Student: How does a nanobody grip a site where lysine, arginine and glutamate crowd beside an exposed strand and a hydrophobic helical patch? The target is a polymerase beta nucleotidyltransferase domain-containing protein from Methanomicrobia.

Target sequence: MDKEEVKRRVKKDFEPLLDDVLGILLYGSLAAGDDSERSDIDISIVAPTIDDKIGFSRRILSNVRDARYDVRVFELMPLYLKAEVMEKGEVVYTKNIFKLYEYFYYFRKIWDDQKRRQKLSKNEVLQLFG

Starting nanobody: QVQLQESGGGLVQPGGSLRLSCAASGSTSGIVIMGWYRQDPGKGRELVALITGEDKAHYAGSVKGRFTISRDNAKNTVYLEMSSLKPEDTAVYYCNAIKEIEDGLYDNFWGQGTQVTVSS

Predicted complex (target, then binder):
Amino acid sequence: MDKEEVKRRVKKDFEPLLDDVLGILLYGSLAAGDDSERSDIDISIVAPTIDDKIGFSRRILSNVRDARYDVRVFELMPLYLKAEVMEKGEVVYTKNIFKLYEYFYYFRKIWDDQKRRQKLSKNEVLQLFG
Amino acid sequence: QVQLQESGGGLVQPGGSLRLSCAASGSTSGIVIMGWYRQDPGKGRELVALITGEDKAHYAGSVKGRFTISRDNAKNTVYLEMSSLKPEDTAVYYCNAIKEIEDGLYDNFWGQGTQVTVSS
């Protein structure tokens, strides 16, 4: 399946939601170019301005009914999956590409900090916290 | 269709400098973001630096202050000036371009990578 064709289909299928989101990204095996015969289309929806993220997630499931889509709200994803979306994902749609990348920069800094903390030795941690 | 060609990689001693270049060719109209990522053996790929069409630069914390990204829009070329290089900077460096292909719809293009090795 042509990746550009997938992106056009995703944009069309998510049309009712486009005004509510900052961005829509593909991630997972399809974004990496490894689309097997039964690969799901892993989609992350970036929606910083939606207060009720969980209610939004339920609305997405109700309105977008293609069984091939595995849709997650970016802000509800664990940080390691946020990192995968940011590092390996491909943008399908955004209202403003520069705002999307500025928003990702915030989470990238958090991810970099978490990776650094995982490398602290036991002695270094004791020195920091006593 | 966009093709990206990296150059400038190589072997350098700790504390040394390199300049990477990435030239975009083909259908380059609509490229809005260019940048550099790197991948260590056995690790995931990570952002190094990116530059927007407004010439705003974003850097990974590990390279800020040592690396500088710049763009020559007339040549559709992005550069990464790397200084004070460390063994930890050893990686394959990939160029990336993001192009708007129609209103709100985007596509990504990647180069083949260039090896940077920092070793005494």

Tutor: It has to reconcile charge pairing, backbone hydrogen bonds and nonpolar packing. Every structure and binding effect we discuss is computed, not measured. Numbering runs sequentially along each chain, with no antibody scheme. Mutations are always in the binder, and each design is built on and compared with the baseline, the best so far.

Student: Take arginine in place of Glu54, leucine in place of Tyr106 and tyrosine in place of Asp107. Are they harmful or helpful to the complex?

Tutor: Glu54, in CDR2, has no lasting contact. In CDR3, Tyr106 lies against target Val91, Thr94 and Ile97, while Asp107 forms a salt bridge with target Lys7. The prediction is very harmful, so the start remains the baseline. No reliable pose emerges, though losing the ring and the bridge may both matter.

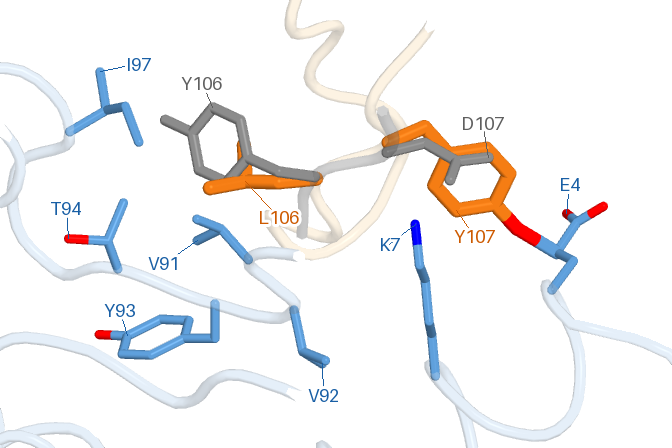
Leucine in place of Tyr106 and tyrosine in place of Asp107 near target Lys7, Val91 and Ile97, with old side chains gray, new ones orange and target residues blue. Here and below, any dashes link polar atoms that lie close in one sampled model; the text follows the consensus of the predictions, so the two can differ.

Student: Is a design with leucine in place of Ile98, aspartate in place of Leu105 and phenylalanine in place of Tyr106 a stronger binder?

Tutor: All sit in CDR3. Ile98 touches target Tyr101, and Leu105 nestles among target Lys7, Arg8, Lys11 and Val92. No, it's predicted to be far weaker, with an uncertain pose. Those basic residues have long hydrocarbon stems, which may suit leucine better than a short acid.

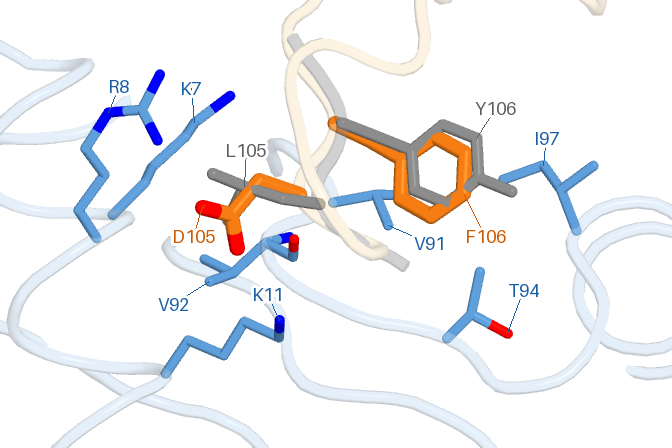
Phenylalanine in place of Tyr106 and aspartate in place of Leu105, overlaid on the baseline pose near target Lys7, Lys11 and Val92.

Student: Do tryptophan in place of His58, isoleucine in place of Tyr59 and valine in place of Leu105 favour binding or disfavour it?

Tutor: In CDR2, His58 meets target Tyr101, Glu102 and Tyr105, and Tyr59 grazes that last residue. The mutations are predicted to disfavour it. Valine may lack leucine's reach, but without a trustworthy pose the cause stays open.

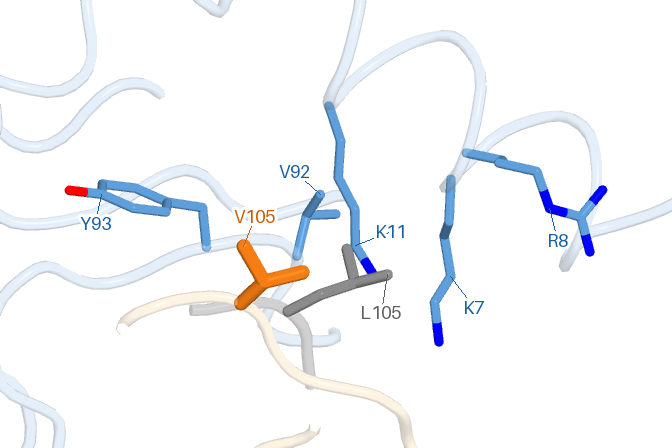
Valine in place of Leu105 beside target Lys7, Arg8, Lys11 and Val92.

Student: How do histidine in place of Ile98, phenylalanine in place of Tyr106 and glutamine in place of Asn108 alter recognition of the target?

Tutor: These CDR3 residues rest on target Tyr101, the Val91, Thr94 and Ile97 patch, and Glu90, respectively. Predicted recognition improves, and this becomes the baseline. His98 hydrogen-bonds to target Tyr101 and also contacts target Val91 and Ile97. Phe106 loses target Val91 but keeps its backbone bonds to target Lys7 and Val92, and Gln108 stays on target Glu90. Histidine's added interactions plausibly help, though no design isolates them.

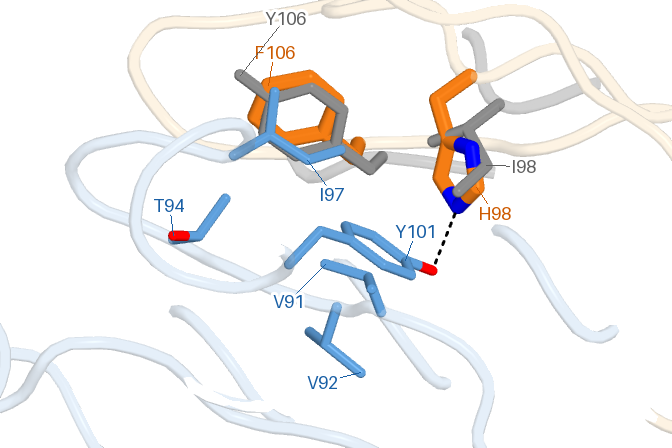
Phenylalanine in place of Tyr106 and histidine in place of Ile98, with target Val91, Ile97 and Tyr101.

Student: Can tryptophan in place of Leu50, isoleucine in place of His58 and tryptophan in place of Asp107 be regarded as beneficial?

Tutor: Here Leu50, in CDR2, touches target Tyr101, His58 touches target Glu102, and Asp107 pairs with target Lys7. No, they are computed to be detrimental. Trp50 adds target Phe98, Ile58 meets target Tyr105, and Trp107 lies on target Glu4 and Arg8. That packing may not repay the lost salt bridge, or Leu105's lost contact with target Arg8.

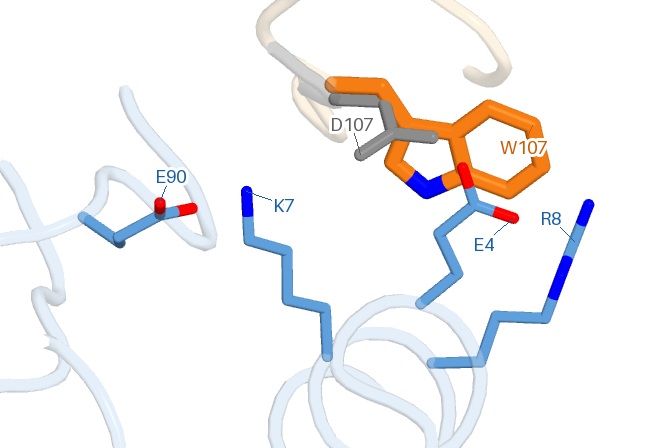
Tryptophan in place of Asp107 among target Glu4, Lys7, Arg8 and Glu90.

Student: Are leucine in place of Ile33, phenylalanine in place of Gly104 and isoleucine in place of Leu105 harmful or helpful?

Tutor: Ile33, in CDR1, contacts target Ile97 and Phe98. Gly104, in CDR3, bonds backbone to backbone with target Thr94. The set is predicted to be harmful. Leu33 trades target Phe98 for Tyr101, and Phe104 keeps its bond while adding packing. Ile105 loses target Arg8 and Val92, so branching near the backbone may fit poorly there.

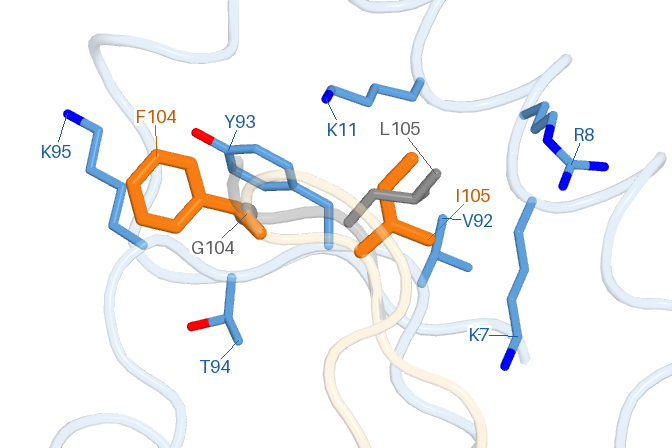
Isoleucine in place of Leu105 and phenylalanine in place of Gly104, near target Lys7, Lys11, Tyr93 and Thr94.

Student: With leucine in place of Ile33, arginine in place of Leu50 and serine in place of Lys56, is the binder stronger?

Tutor: Ile33 and Leu50 sit on the target's Ile97, Phe98 and Tyr101 patch, while Lys56, in CDR2, has no stable partner in this baseline. Yes, it is predicted to be stronger, and all three carry forward. Leu33 spans that whole patch, Arg50 keeps target Tyr101, and Ser56 remains unengaged. Leucine's wider coverage may help, but it also appeared in the preceding, poorer design, so it cannot take sole credit.

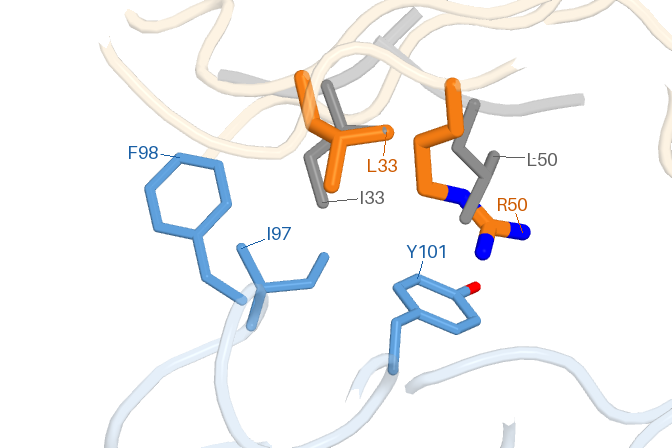
Leucine in place of Ile33 and arginine in place of Leu50, with target Ile97, Phe98 and Tyr101.

Student: Do valine in place of Ile51 and glutamate in place of both His98 and Leu105 favour binding or disfavour it?

Tutor: Ile51, in CDR2, only brushes target Phe98. His98 bonds to target Tyr101, and Leu105 occupies the target's basic cluster. The prediction is that they strongly disfavour it, leaving no dependable pose. Again, nearby positive charge seems insufficient reason to put an acid at binder position 105.

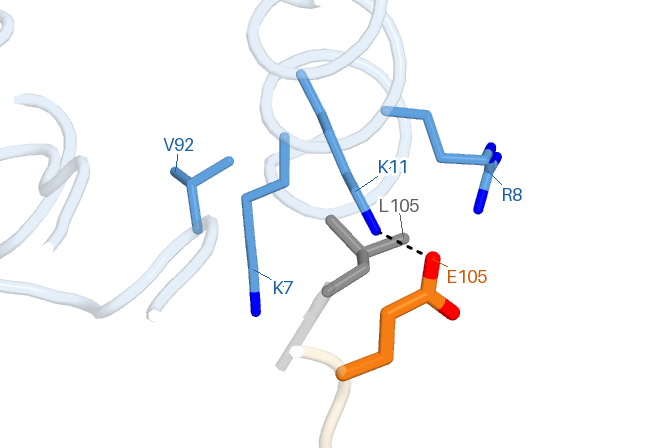
Glutamate in place of Leu105 near target Lys7, Arg8, Lys11 and Val92.

Student: How is recognition altered by methionine in place of Leu33, proline in place of Tyr59 and tyrosine in place of Phe106?

Tutor: Leu33 covers the hydrophobic patch, Tyr59 skims target Tyr105, and Phe106 rests on target Thr94 and Ile97. Modelled recognition worsens. The contacts don't explain why: they persist, and Tyr106 even adds target Val91.

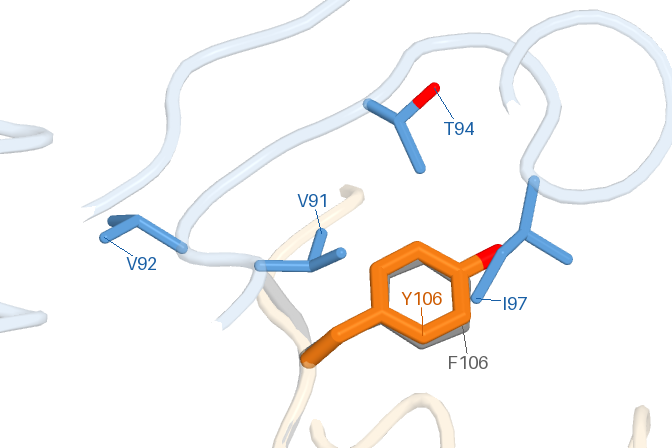
Tyrosine in place of Phe106 beside target Val91, Val92, Thr94 and Ile97.

Student: Can methionine in place of Gly53, serine in place of Asp103 and isoleucine in place of Gly104 be considered beneficial?

Tutor: Gly53, in CDR2, scarcely reaches target Phe98. In CDR3, Asp103 and Gly104 make backbone hydrogen bonds to target Lys11 and Thr94. No, they are expected to be severely detrimental. The pose is unresolved; perhaps one glycine permits a loop shape that its replacement resists.

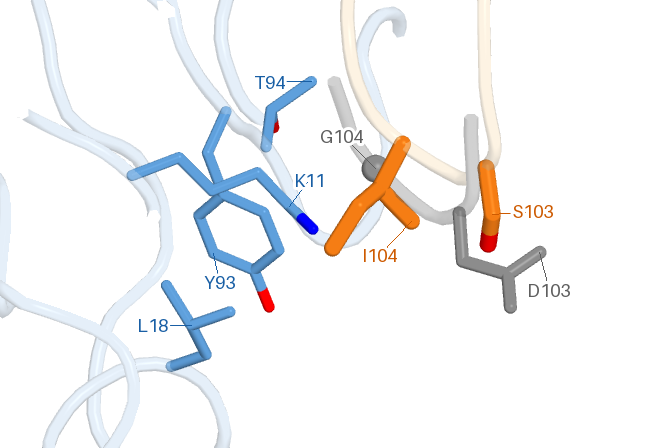
Isoleucine in place of Gly104 and serine in place of Asp103, near target Lys11, Tyr93 and Thr94.

Student: Are aspartate in place of Leu33, tryptophan in place of Gly53 and tyrosine in place of Phe106 harmful or helpful?

Tutor: All three old residues border target Ile97 or Phe98, the glycine only faintly. The computed effect is very harmful, with no convincing pose. A charge against that hydrophobic patch is probably costly, and tryptophan could crowd it.

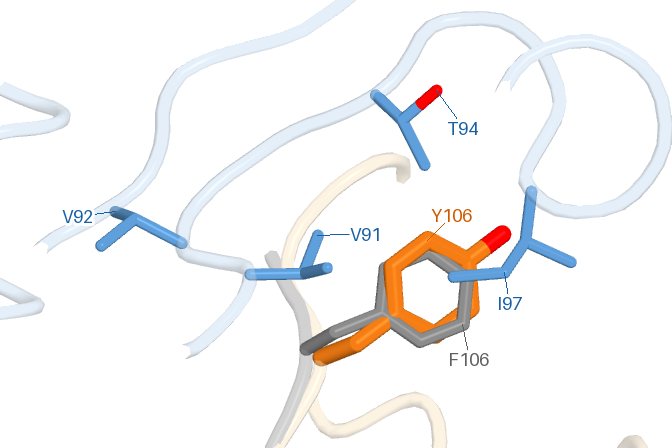
Tyrosine in place of Phe106, with target Val91, Thr94 and Ile97.

Student: Do isoleucine in place of Leu33, arginine in place of His58 and leucine in place of Phe106 make a stronger binder?

Tutor: Leu33 and Phe106 share target Ile97, while His58 contacts target Tyr101, Glu102 and Tyr105. No, predicted binding is far weaker, and the binder cannot be placed reliably. Both designs with Leu106 fare badly, suggesting that an aromatic ring matters there.

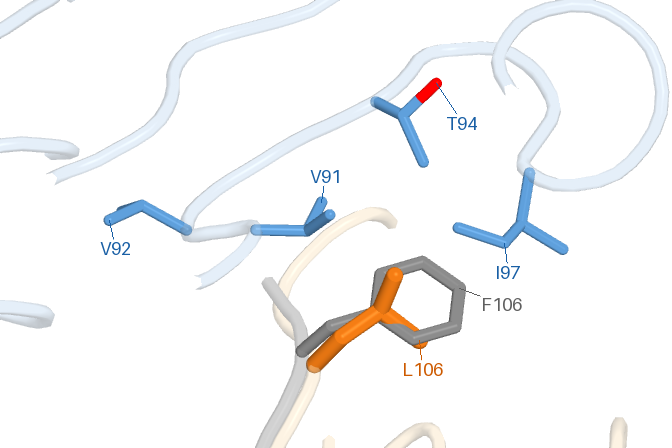
Leucine in place of Phe106 near target Val92, Thr94 and Ile97.

Student: Do alanine in place of Tyr59, methionine in place of Leu105 and valine in place of Asp107 favour binding or disfavour it?

Tutor: Tyr59 is peripheral, Leu105 reaches target Val92, and Asp107 pairs with target Lys7 despite nearby target Glu4 and Glu90. The mutations heavily disfavour predicted binding. Ala59 gains a backbone bond to target Tyr105, but Met105 misses target Val92 and Val107 cannot form the salt bridge. Those losses may outweigh the gain.

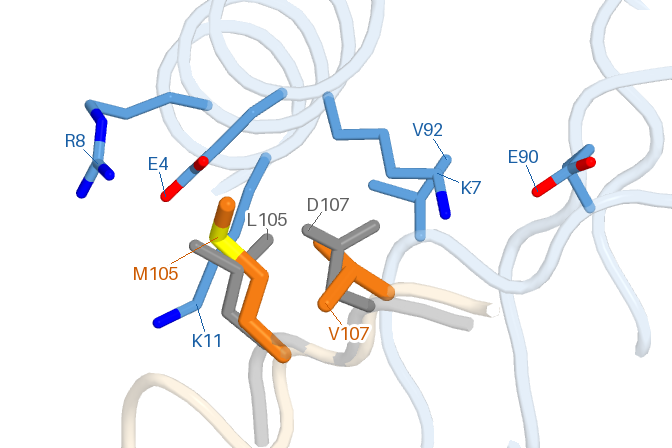
Methionine in place of Leu105 and valine in place of Asp107, with target Glu4, Lys7 and Val92.

Student: How do methionine in place of Leu33 and serine in place of both Arg50 and Asp103 alter recognition?

Tutor: Leu33 and Arg50 both press against target Tyr101, and Asp103 has its backbone bond to target Lys11. Predicted recognition worsens greatly. Ser103 preserves that bond, but neither Met33 nor Ser50 holds target Tyr101, so uncovering that ring is a likely cost.

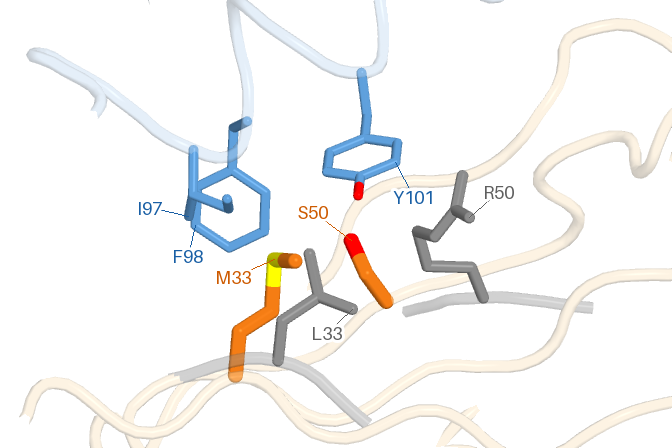
Methionine in place of Leu33 and serine in place of Arg50, with target Ile97, Phe98 and Tyr101.

Student: Are serine in place of Tyr59, tryptophan in place of Leu105 and glutamate in place of Asp107 beneficial for engagement?

Tutor: Tyr59 hardly touches the target, whereas Leu105 and Asp107 both engage target Lys7. No, they are predicted to be inconsequential, and the baseline stays. Trp105 contacts target Val10, Lys11, Leu18, Val92 and Tyr93. Glu107 lacks the salt bridge, and binder Glu102 switches from target Arg8 to Lys11. Broader packing may offset the missing bridge and the lost backbone bonds to target Lys7 and Lys11.

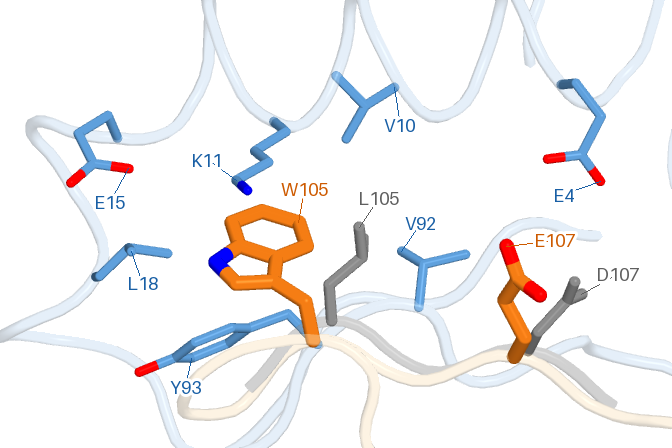
Tryptophan in place of Leu105 and glutamate in place of Asp107, near target Glu4, Val10, Leu18 and Tyr93.

Student: Are arginine in place of His58, phenylalanine in place of Ile101 and tryptophan in place of Gly104 harmful or helpful?

Tutor: His58 lies along target Tyr101, Glu102 and Tyr105. Ile101, in CDR3, grazes target Glu4 and Arg8, and Gly104 bonds to target Thr94. Neither: the prediction is roughly neutral, so the baseline holds. Arg58 forms a salt bridge with target Glu102 but leaves target Tyr101. Phe101 meets target Glu4 and Lys7, and Trp104 keeps its bond while covering target Tyr93, Thr94 and Lys95. Extra contacts need not improve a design.

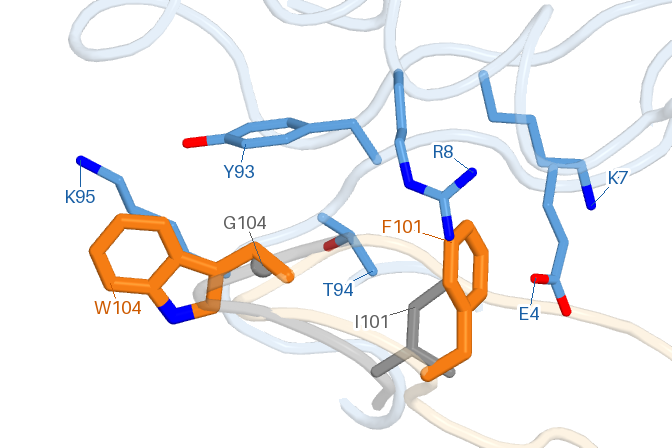
Tryptophan in place of Gly104 and phenylalanine in place of Ile101, near target Glu4, Lys7, Tyr93 and Lys95.

Student: Which design is best overall?

Tutor: The one carrying Leu33, Arg50, Ser56, His98, Phe106 and Gln108. It is predicted to be far better than the start, with moderate confidence in its interface.

Its sequence: QVQLQESGGGLVQPGGSLRLSCAASGSTSGIVLMGWYRQDPGKGRELVARITGEDSAHYAGSVKGRFTISRDNAKNTVYLEMSSLKPEDTAVYYCNAHKEIEDGLFDQFWGQGTQVTVSS

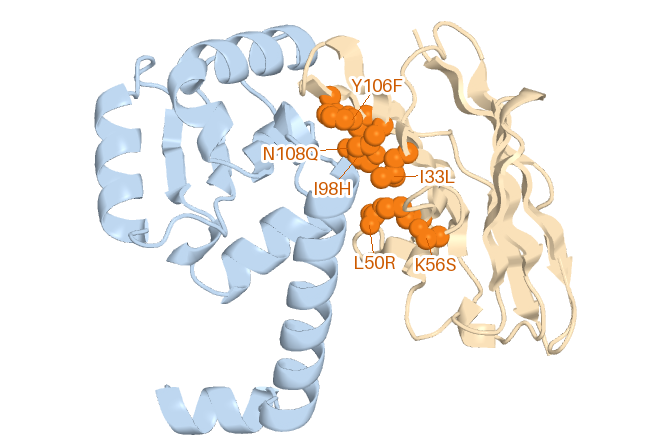
The whole final complex, target pale blue and binder pale orange, with side chains that differ from the start as orange spheres.

Student: So what does this target want from a binder?

Tutor: Since the mutations come in groups, each preference is an inference. Over target Ile97, Phe98 and Tyr101, the predictions favour a nonpolar Leu33, a hydrogen-bonding His98 and a residue at binder position 50 long enough to reach the tyrosine, with His58 alongside.

Along the strand, they favour backbone pairing from binder positions 104 and 106 to target Thr94 and Val92, and an aromatic ring at 106. By the basic helix, they favour leucine at binder position 105, with tryptophan apparently tolerated, and salt bridges from binder Glu102 and Asp107 to target Arg8 and Lys7.

In the binder, they argue against acids at 33, 98 or 105, valine or isoleucine at 105, leucine at 106, hydrophobic residues at 107 and bulk at 53.